# Reshaping a nanobody against a bacterial Hpt domain-containing protein

The target, a bacterial Hpt domain-containing protein: MTVNDLKTYGANTEEGLRRCMNNESFYLRLVKMIPGDANFPKLYDAVENGDLDIAFEAAHALKGSAGNLSLTPIFAPISEITEILRARTQTDYSALINQIREARDELAHICEE

The starting nanobody, numbered sequentially along its chain: DVQLVESGGGLVQAGGSLRLSCAASGFTIGSNIMYWGRQAPGKGREWVSGIAPGPDFTYYASSVKGRFTISRDNAKNTLYLQMNNLKPEDTALYYCATDVQTGTGPSGWTKYWGQGTQVTVSS

The two are predicted to dock like this:
């Protein structure tokens, strides 16, 4: 996996590198850890079970991680779901959850190559 | 309201140890990548160590690896740098830094840093 692979994925790698001391190896190491973040399954399960407090906590943590690394494909839908969850709105989250899952799964595939 | 205040610097003999603290306010350190940097007299700034949120993932510059340990206490909102086996070349102003999200978009991050704490290692 290269910085160029992440650019193709849609990450703003220039900003992500800035937040990682312009250290490419540190940035890439942190990105590789993102797909395995336990907050992804925590978010998916909490939304399915209607546990909106838990869902908000998981989404908020993922927003921070994705934002630090400028992983826009995850950061954008996670930011949206975080704001809806902040209000504890009872609604159908499946479209946003699917978008988040697809963005995470694509990143996981990139990190494995 | 974001503030970073370093402490724990001082004069120490070569081979000695110091622990630096960085007290943070206005944000939660557990949500941010936190860094220690240093600036030696007449030299540019260099990053010394970093620690990421979520997975506790650490970085060390090659010059300090094995001698320095970064850690944090989220309950006290405080970042630490344990410095062992200090050398005269470790003499520098040490500062902590972070980026905090102050806007709503992916580019809404602002860098903050402290004033630093002086470490002087005598031979």
């Amino acid at each position: 996996m290269t910085v160029n692979d992440l650019k193709t994925y849609g990450a703003n790698t220039e900003e992500g590198l800035r937040r990682c001391m312009n250290n490419e190896s540190f940035y890439l190491r942190l990105v590789k850890m993102i797909p395995g973040d336990a907050n992804f399954p925590k978010l998916y399960d909490a939304v399915e079970n209607g546990d909106l407090d838990i869902a908000f906590e998981a989404a908020h943590a993922l927003k921070g991680s994705a934002g630090n690394l400028s992983l826009t494909p995850i950061f954008a839908p996670i930011s949206e779901i975080t704001e809806i969850l902040r209000a504890r709105t009872q609604t159908d989250y499946s479209a946003l959850i699917n978008q988040i899952r697809e963005a995470r799964d694509e990143l996981a595939h990139i990190c494995e190559e | 309201d974001v503030q970073l205040v370093e402490s724990g610097g001082g004069l120490v003999q070569a081979g000695g140890s110091l622990r630096l603290s960085c007290a943070a306010s206005g944000f939660t350190i557990g949500s941010n990548i936190m860094y220690w940097g240093r600036q030696a007299p007449g030299k540019g700034r260099e990053w010394v160590s970093g620690i990421a949120p979520g997975p506790d993932f650490t970085y060390y510059a090659s010059s300090v690896k094995g001698r320095f340990t970064i850690s944090r206490d989220n309950a006290k909102n405080t970042l630490y740098l344990q410095m062992n086996n200090l050398k005269p070349e470790d003499t520098a102003l040490y500062y902590c830094a972070t980026d905090v999200q102050t806007g709503t978009g992916p580019s809404g991050w602002t860098k903050y840093w402290g004033q630093g704490t002086q470490v002087t290692v005598s031979s």

Every structure and binding effect described here is computed rather than measured.

## 1. Pro106Asn and Trp109Asn

The first candidate makes two CDR3 changes, Pro106Asn and Trp109Asn, and comes out behind the starting design in the prediction. Originally, Pro106 rests against target Phe75, while Trp109 covers target Arg19, Gly67 and Asn68. Two small amides probably cannot replace that nonpolar surface, although the candidate cannot be placed reliably enough to check. The starting design remains the baseline.

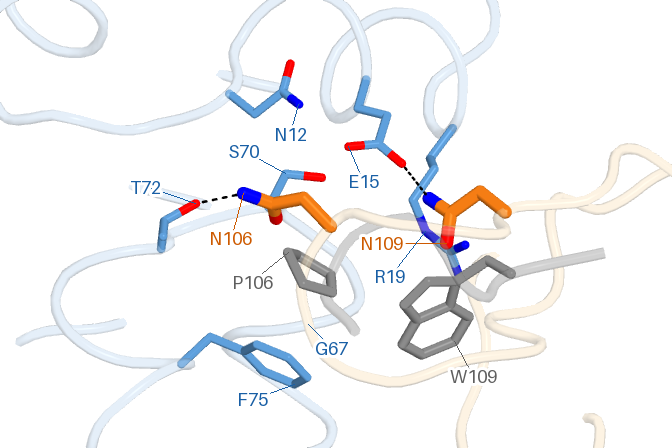
Pro106Asn and Trp109Asn near target Arg19, Gly67 and Phe75, with old side chains gray, new ones orange and target residues blue. Each close-up shows one of several predicted models, with close polar atoms joined by dashes; a bond that most other predictions lack is treated as absent in the text.

## 2. Asn32Tyr and Gly54Arg

Together, Asn32Tyr in CDR1 and Gly54Arg in CDR2 are predicted to improve binding. Position 32 only grazes target Asn68 either way. Gly54 has no lasting partner, whereas the long, positive arginine forms a salt bridge with target Asp37. That is the likelier source of the gain, though neither change is tested alone. Both enter the baseline.

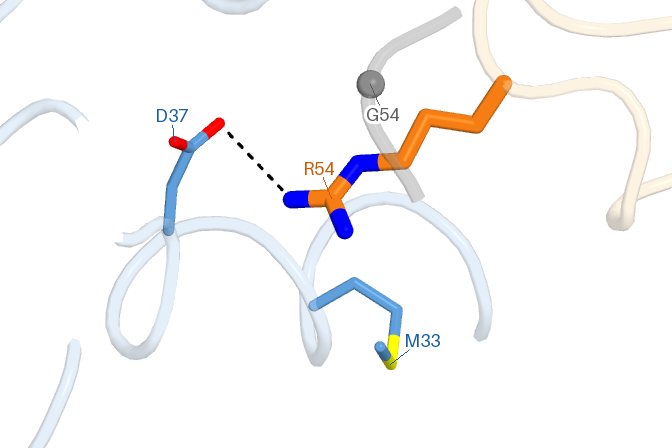
Gly54Arg with target Met33 and Asp37.

## 3. Tyr59Leu and Asp99Gln

Combining Tyr59Leu in CDR2 with Asp99Gln in CDR3 underperforms in silico. Tyr59 lies across target Met21, Asn23 and Phe26; leucine keeps Phe26 but trades the others for Ser25 and Arg29. Gln99 still meets target Arg19, now without a complementary charge. Either difference could matter, and extra packing by binder Ile33 and framework Trp47 does not compensate.

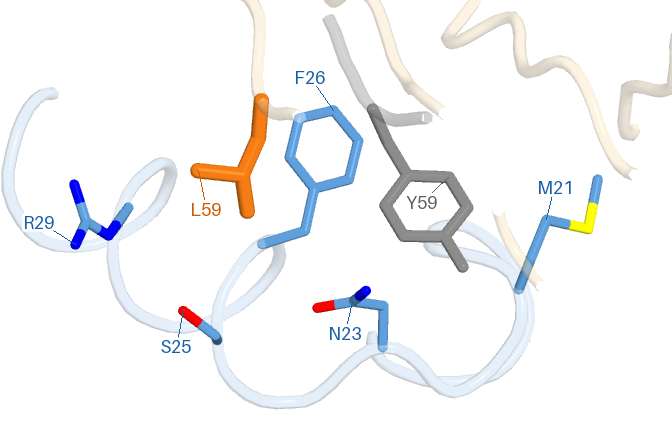
Tyr59Leu among target Met21, Asn23, Ser25, Phe26 and Arg29.

## 4. Tyr32Phe and Ile33Thr

With Tyr32Phe and Ile33Thr in CDR1, the prediction falls far behind the baseline. Tyr32 is peripheral, but Ile33 sits against target Asn68 and makes a backbone hydrogen bond to it. A smaller, polar threonine might support that arrangement poorly, although there is no trustworthy model of the new complex to inspect.

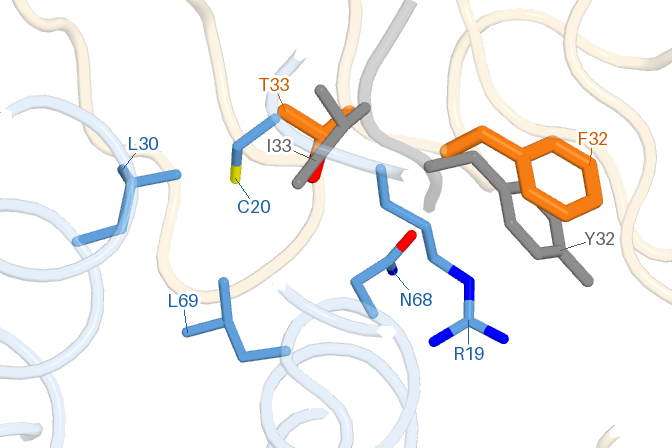
Tyr32Phe and Ile33Thr near target Leu30, Asn68 and Leu69.

## 5. Tyr35Met and Trp109His

Tyr35Met in CDR1 and Trp109His in CDR3 leave predicted binding about level. Methionine retains the contact with target Met21 and adds Cys20, while histidine leaves target Arg19, Gly67 and Asn68 for Arg18. The nanobody shifts, gaining packing through its Ile33 and Trp47 but losing the Arg54 salt bridge and some Tyr59 contacts. These effects appear to cancel, and the baseline stands.

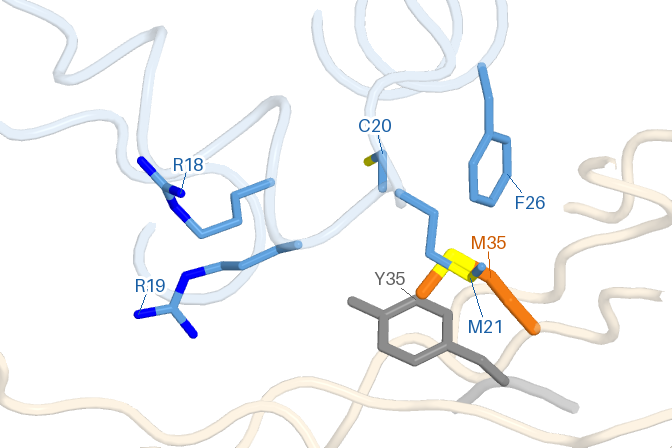
Tyr35Met beside target Cys20, Met21 and Phe26.

## 6. Ser31Gly

By the score, Ser31Gly in CDR1 makes no real difference and is not kept. The hydrogen bond to target Asn68 comes from the backbone, so glycine makes it too. The distant Arg54 salt bridge disappears from this model, suggesting that the binder can manage without it.

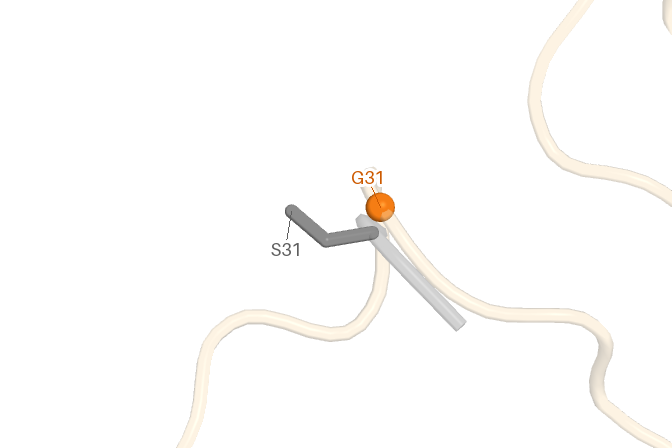
Ser31Gly, with no target residue near enough to draw.

## 7. Thr58Ile and Ser107Asn

Pairing Thr58Ile in CDR2 with Ser107Asn in CDR3 gives a virtual tie in silico. Thr58 brushes target Phe26 and Arg29, and isoleucine only Phe26. Asn107 just reaches target Asn12, where serine has no consistent contact. Both positions look marginal, and despite added packing by binder Pro55 and Phe57, neither change is adopted.

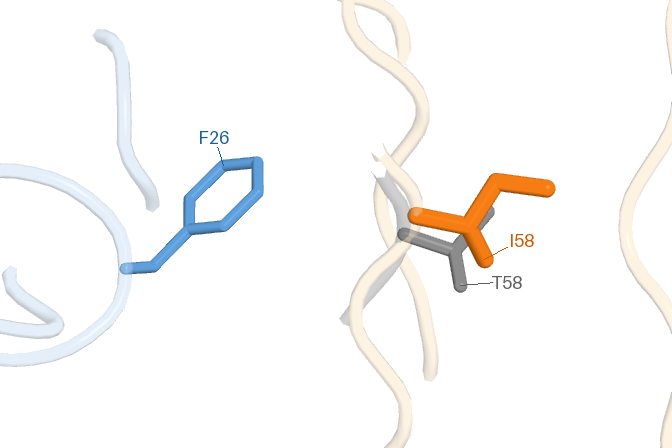
Thr58Ile next to target Phe26.

## 8. Tyr32Arg and Ile33Leu

The CDR1 changes Tyr32Arg and Ile33Leu are predicted to impair binding. Arg32 stays at the fringe of target Asn68. Leu33 touches target Arg19 and Asn68 but lacks isoleucine's backbone hydrogen bond, so side-chain shape may matter here. Elsewhere, binder Asp99 gains a salt bridge to target Arg19, binder Arg54 loses its own, and binder Trp109 exchanges target Gly67 for Glu15.

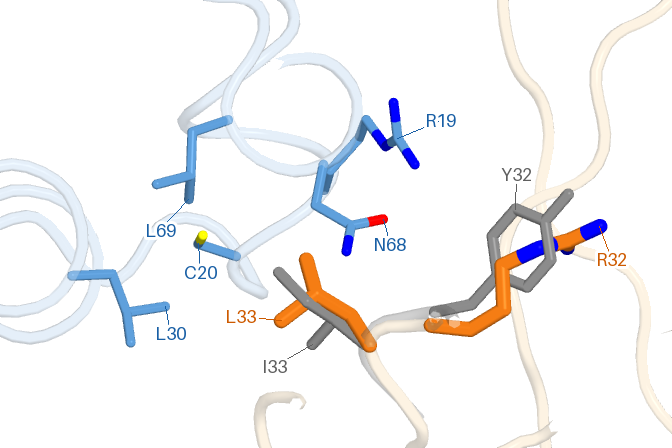
Tyr32Arg and Ile33Leu near target Arg19, Asn68 and Leu69.

## 9. Tyr32Phe

On its own, Tyr32Phe performs much like the baseline in the prediction. Either ring merely skims target Asn68, so the hydroxyl seems dispensable. This points to Ile33Thr as the main liability in candidate 4. The baseline keeps Tyr32.

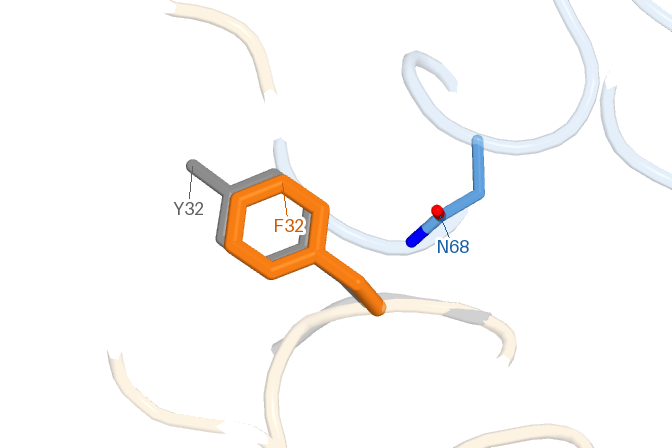
Tyr32Phe beside target Asn68.

## 10. Gly105Asp

Gly105Asp in CDR3 is essentially neutral for predicted binding. Neither glycine nor aspartate engages the target persistently, so the added charge apparently has nothing to work with. The change is left out.

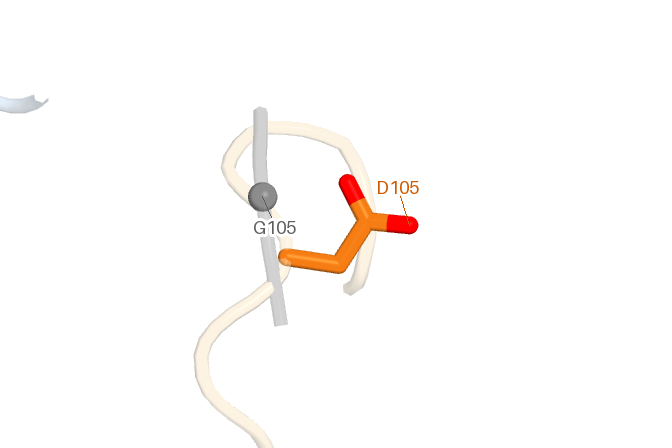
Gly105Asp, with no target residue close enough to show.

## 11. Asp99Arg and Gln101Arg

Introducing Asp99Arg and Gln101Arg into CDR3 gives a candidate far inferior by the score. Arg99 stays against target Arg19 and adds packing and a hydrogen bond at target Arg18, the latter to its backbone. Position 101 loses its faint contact with target Phe75, and binder Arg54 loses its salt bridge. Placing positive charge beside two target arginines plausibly costs more than the new contacts return.

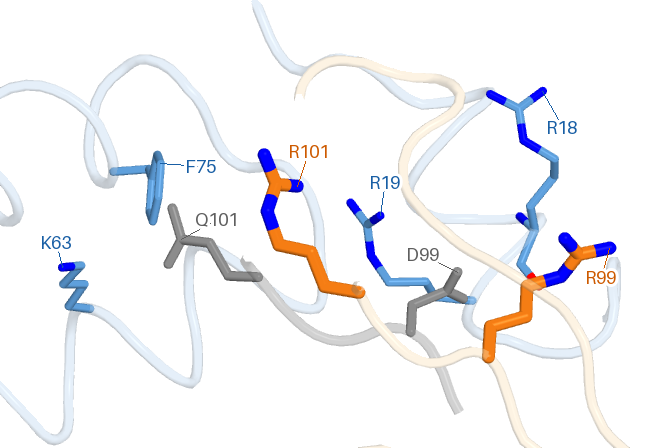
Asp99Arg and Gln101Arg with target Arg18, Arg19, Lys63 and Phe75.

## 12. Phe57Tyr and Asp99Leu

The candidate carrying Phe57Tyr in CDR2 and Asp99Leu in CDR3 underperforms severely in silico. In the baseline, Phe57 lies on target Leu30 and Met33, and Asp99 on target Arg19; the new complex has no dependable geometry. Glutamine, arginine and leucine at 99 all accompany losses, which suggests that the acid matters, though each comes with a second change.

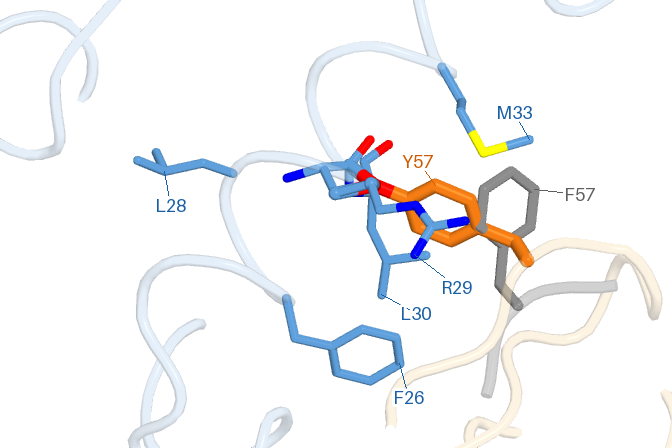
Phe57Tyr near target Phe26, Arg29, Leu30 and Met33.

## 13. Trp109Tyr

The single CDR3 change Trp109Tyr comes out ahead in the prediction. Tyrosine keeps tryptophan's contacts with target Arg19 and Gly67 and gives up Asn68. Meanwhile, binder Pro106 gains a backbone hydrogen bond to target Arg19 and settles against target Phe75. A six-membered ring may preserve packing that histidine does not, while leaving the loop more room than tryptophan. Tyr109 joins the baseline.

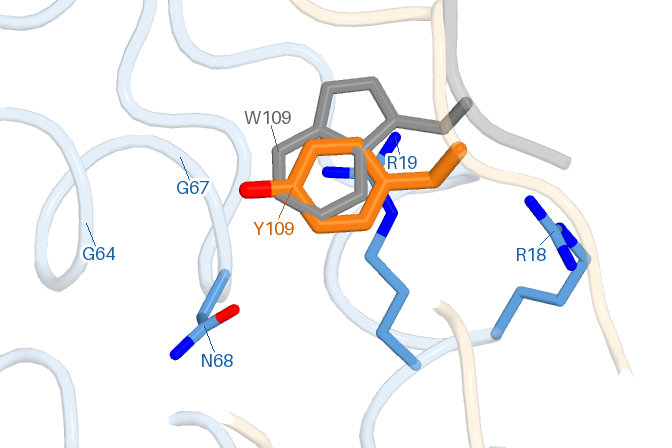
Trp109Tyr among target Arg19, Gly67 and Asn68.

## 14. Phe57Arg

Phe57Arg in CDR2 roughly matches the new baseline by the score. Arginine touches target Leu30 and Met33 as the ring does, presumably through its aliphatic stem, and binder Tyr59 gains a hydrogen bond to target Asn23. Aromaticity seems optional here, but Phe57 stays.

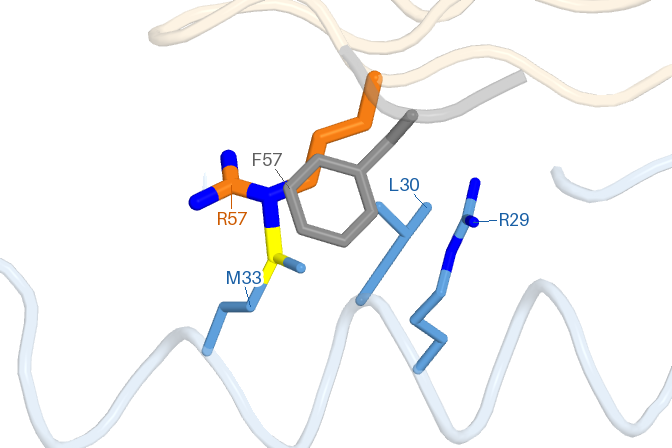
Phe57Arg against target Arg29, Leu30 and Met33.

## 15. Tyr32Pro and Tyr59Phe

Tyr32Pro in CDR1 and Tyr59Phe in CDR2 are predicted to impair binding greatly. Pro32 still grazes target Asn68, while Phe59 holds target Asn23 and Phe26 but loses Met21. Those modest differences hardly explain so large a drop. Proline may strain CDR1, or the Tyr59 hydroxyl may matter; this pair cannot separate the two.

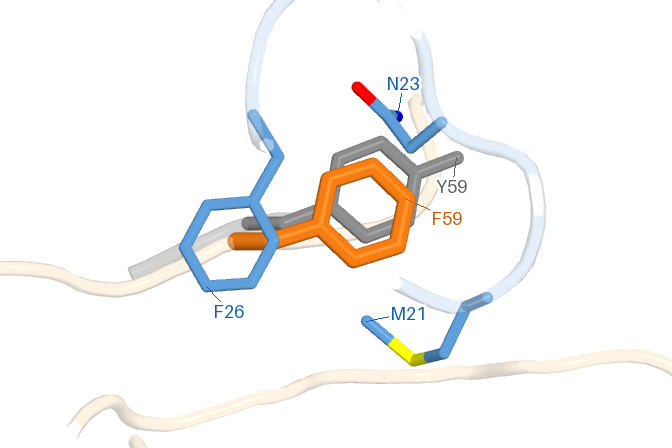
Tyr59Phe with target Met21, Asn23 and Phe26.

## 16. Gly50Asn and Phe57Val

Two CDR2 changes, Gly50Asn and Phe57Val, put this candidate far behind in the prediction. Gly50 scarcely reaches target Met21, whereas asparagine presses against both Met21 and Phe26. Val57 retains target Leu30 and Met33, and binder Pro55 and Tyr59 gain interactions, so the contacts offer no obvious explanation. An amide crowded against nonpolar residues, or thinner coverage by valine, could be responsible.

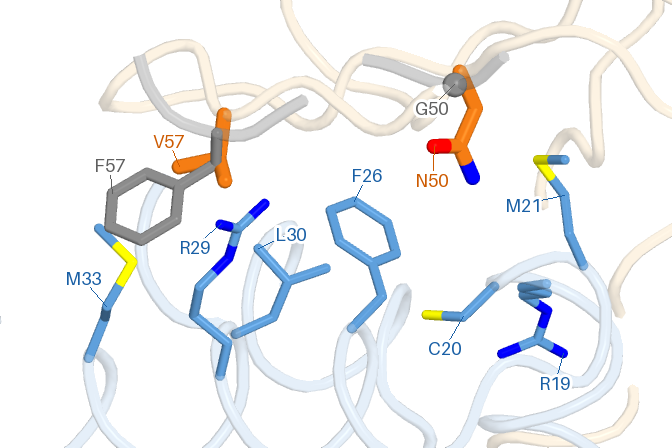
Gly50Asn and Phe57Val near target Met21, Phe26, Leu30 and Met33.

## 17. Tyr59Met and Gly105Trp

With Tyr59Met in CDR2 and Gly105Trp in CDR3, the design is markedly inferior by the score. Met59 keeps target Phe26 but exchanges Met21 and Asn23 for Ser25, much as leucine does. Trp105 spreads over target Thr72, Phe75 and Ala76, where glycine only brushes Phe75, and binder Pro106 loses that ring. The bulky indole may displace its neighbour, compounding the loss of Tyr59.

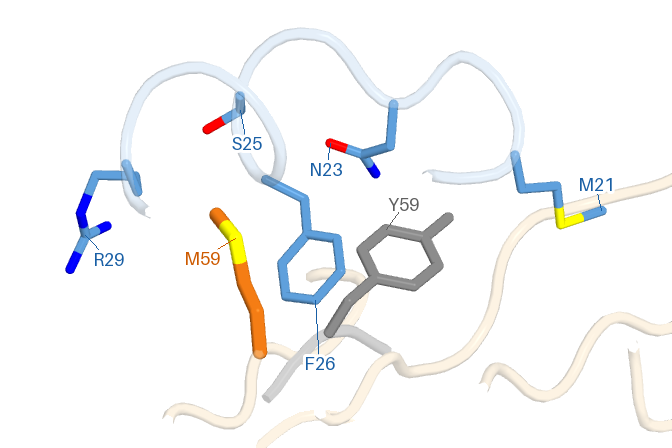
Tyr59Met among target Met21, Asn23, Ser25 and Phe26.

## 18. Phe57Tyr and Pro106Asp

Phe57Tyr in CDR2 with Pro106Asp in CDR3 outperforms the baseline in silico. Tyr57 keeps target Leu30 and Met33, extends to Phe26 and Arg29, and hydrogen-bonds to that arginine. Asp106 preserves proline's backbone hydrogen bond to target Arg19 and its contacts with Thr72 and Phe75, adding target Ser70 and a hydrogen bond to Thr72. Each supplies a polar partner without sacrificing packing, so either may contribute, and both are kept. The result also casts suspicion on Asp99Leu in candidate 12.

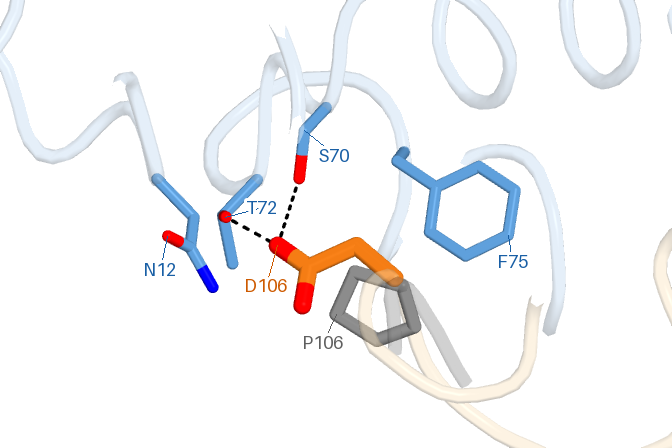
Pro106Asp with target Asn12, Ser70, Thr72 and Phe75.

## The final design and what the target wants

Candidate 18 is the best overall, carrying Asn32Tyr, Gly54Arg, Phe57Tyr, Pro106Asp and Trp109Tyr. It comes out far ahead of the start in the prediction, with a confidently modelled interface.

Final sequence: DVQLVESGGGLVQAGGSLRLSCAASGFTIGSYIMYWGRQAPGKGREWVSGIAPRPDYTYYASSVKGRFTISRDNAKNTLYLQMNNLKPEDTALYYCATDVQTGTGDSGYTKYWGQGTQVTVSS

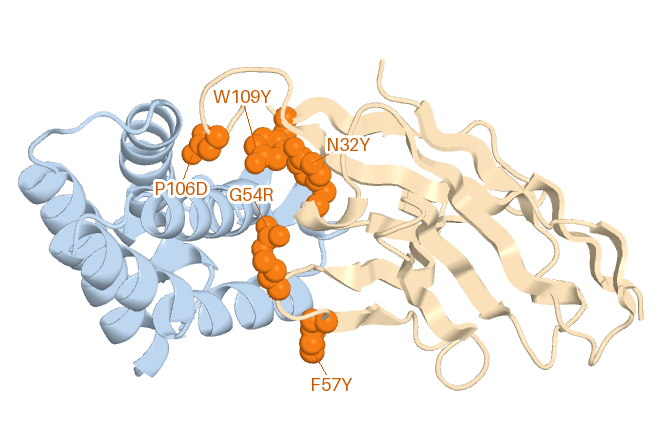
The whole final complex, with the target pale blue, the binder pale orange and side chains that differ from the start as orange spheres.

Over the target's largely nonpolar patch of Met21, Phe26, Leu30 and Met33, the predictions favor broad side chains with polar tips, namely tyrosines at binder positions 57 and 59, supported by Tyr35, Trp47, Ala52 and Pro55. At target Asn68, they favor a backbone hydrogen bond from binder position 31 and isoleucine packing from 33. Binder Arg54 belongs to a favorable pair, but it ends up against target Ala61, so its salt bridge looks optional.

Around target Arg19, the predictions favor an acid at binder position 99 and tyrosine over tryptophan at 109, the only gain isolated to one change. Binder position 106 appears suited to a compact residue that can pack near target Phe75 and hydrogen-bond to Thr72.

Binder positions 31, 58 and 107 tolerate the changes tried, as does 105 with aspartate. The predictions disfavor designs that replace Ile33, Tyr59 or Asp99, add positive charge near target Arg18 and Arg19, or put asparagine at both 106 and 109. Proline at 32, asparagine at 50, valine at 57 and tryptophan at 105 are also suspect, though all these warnings rest on paired changes.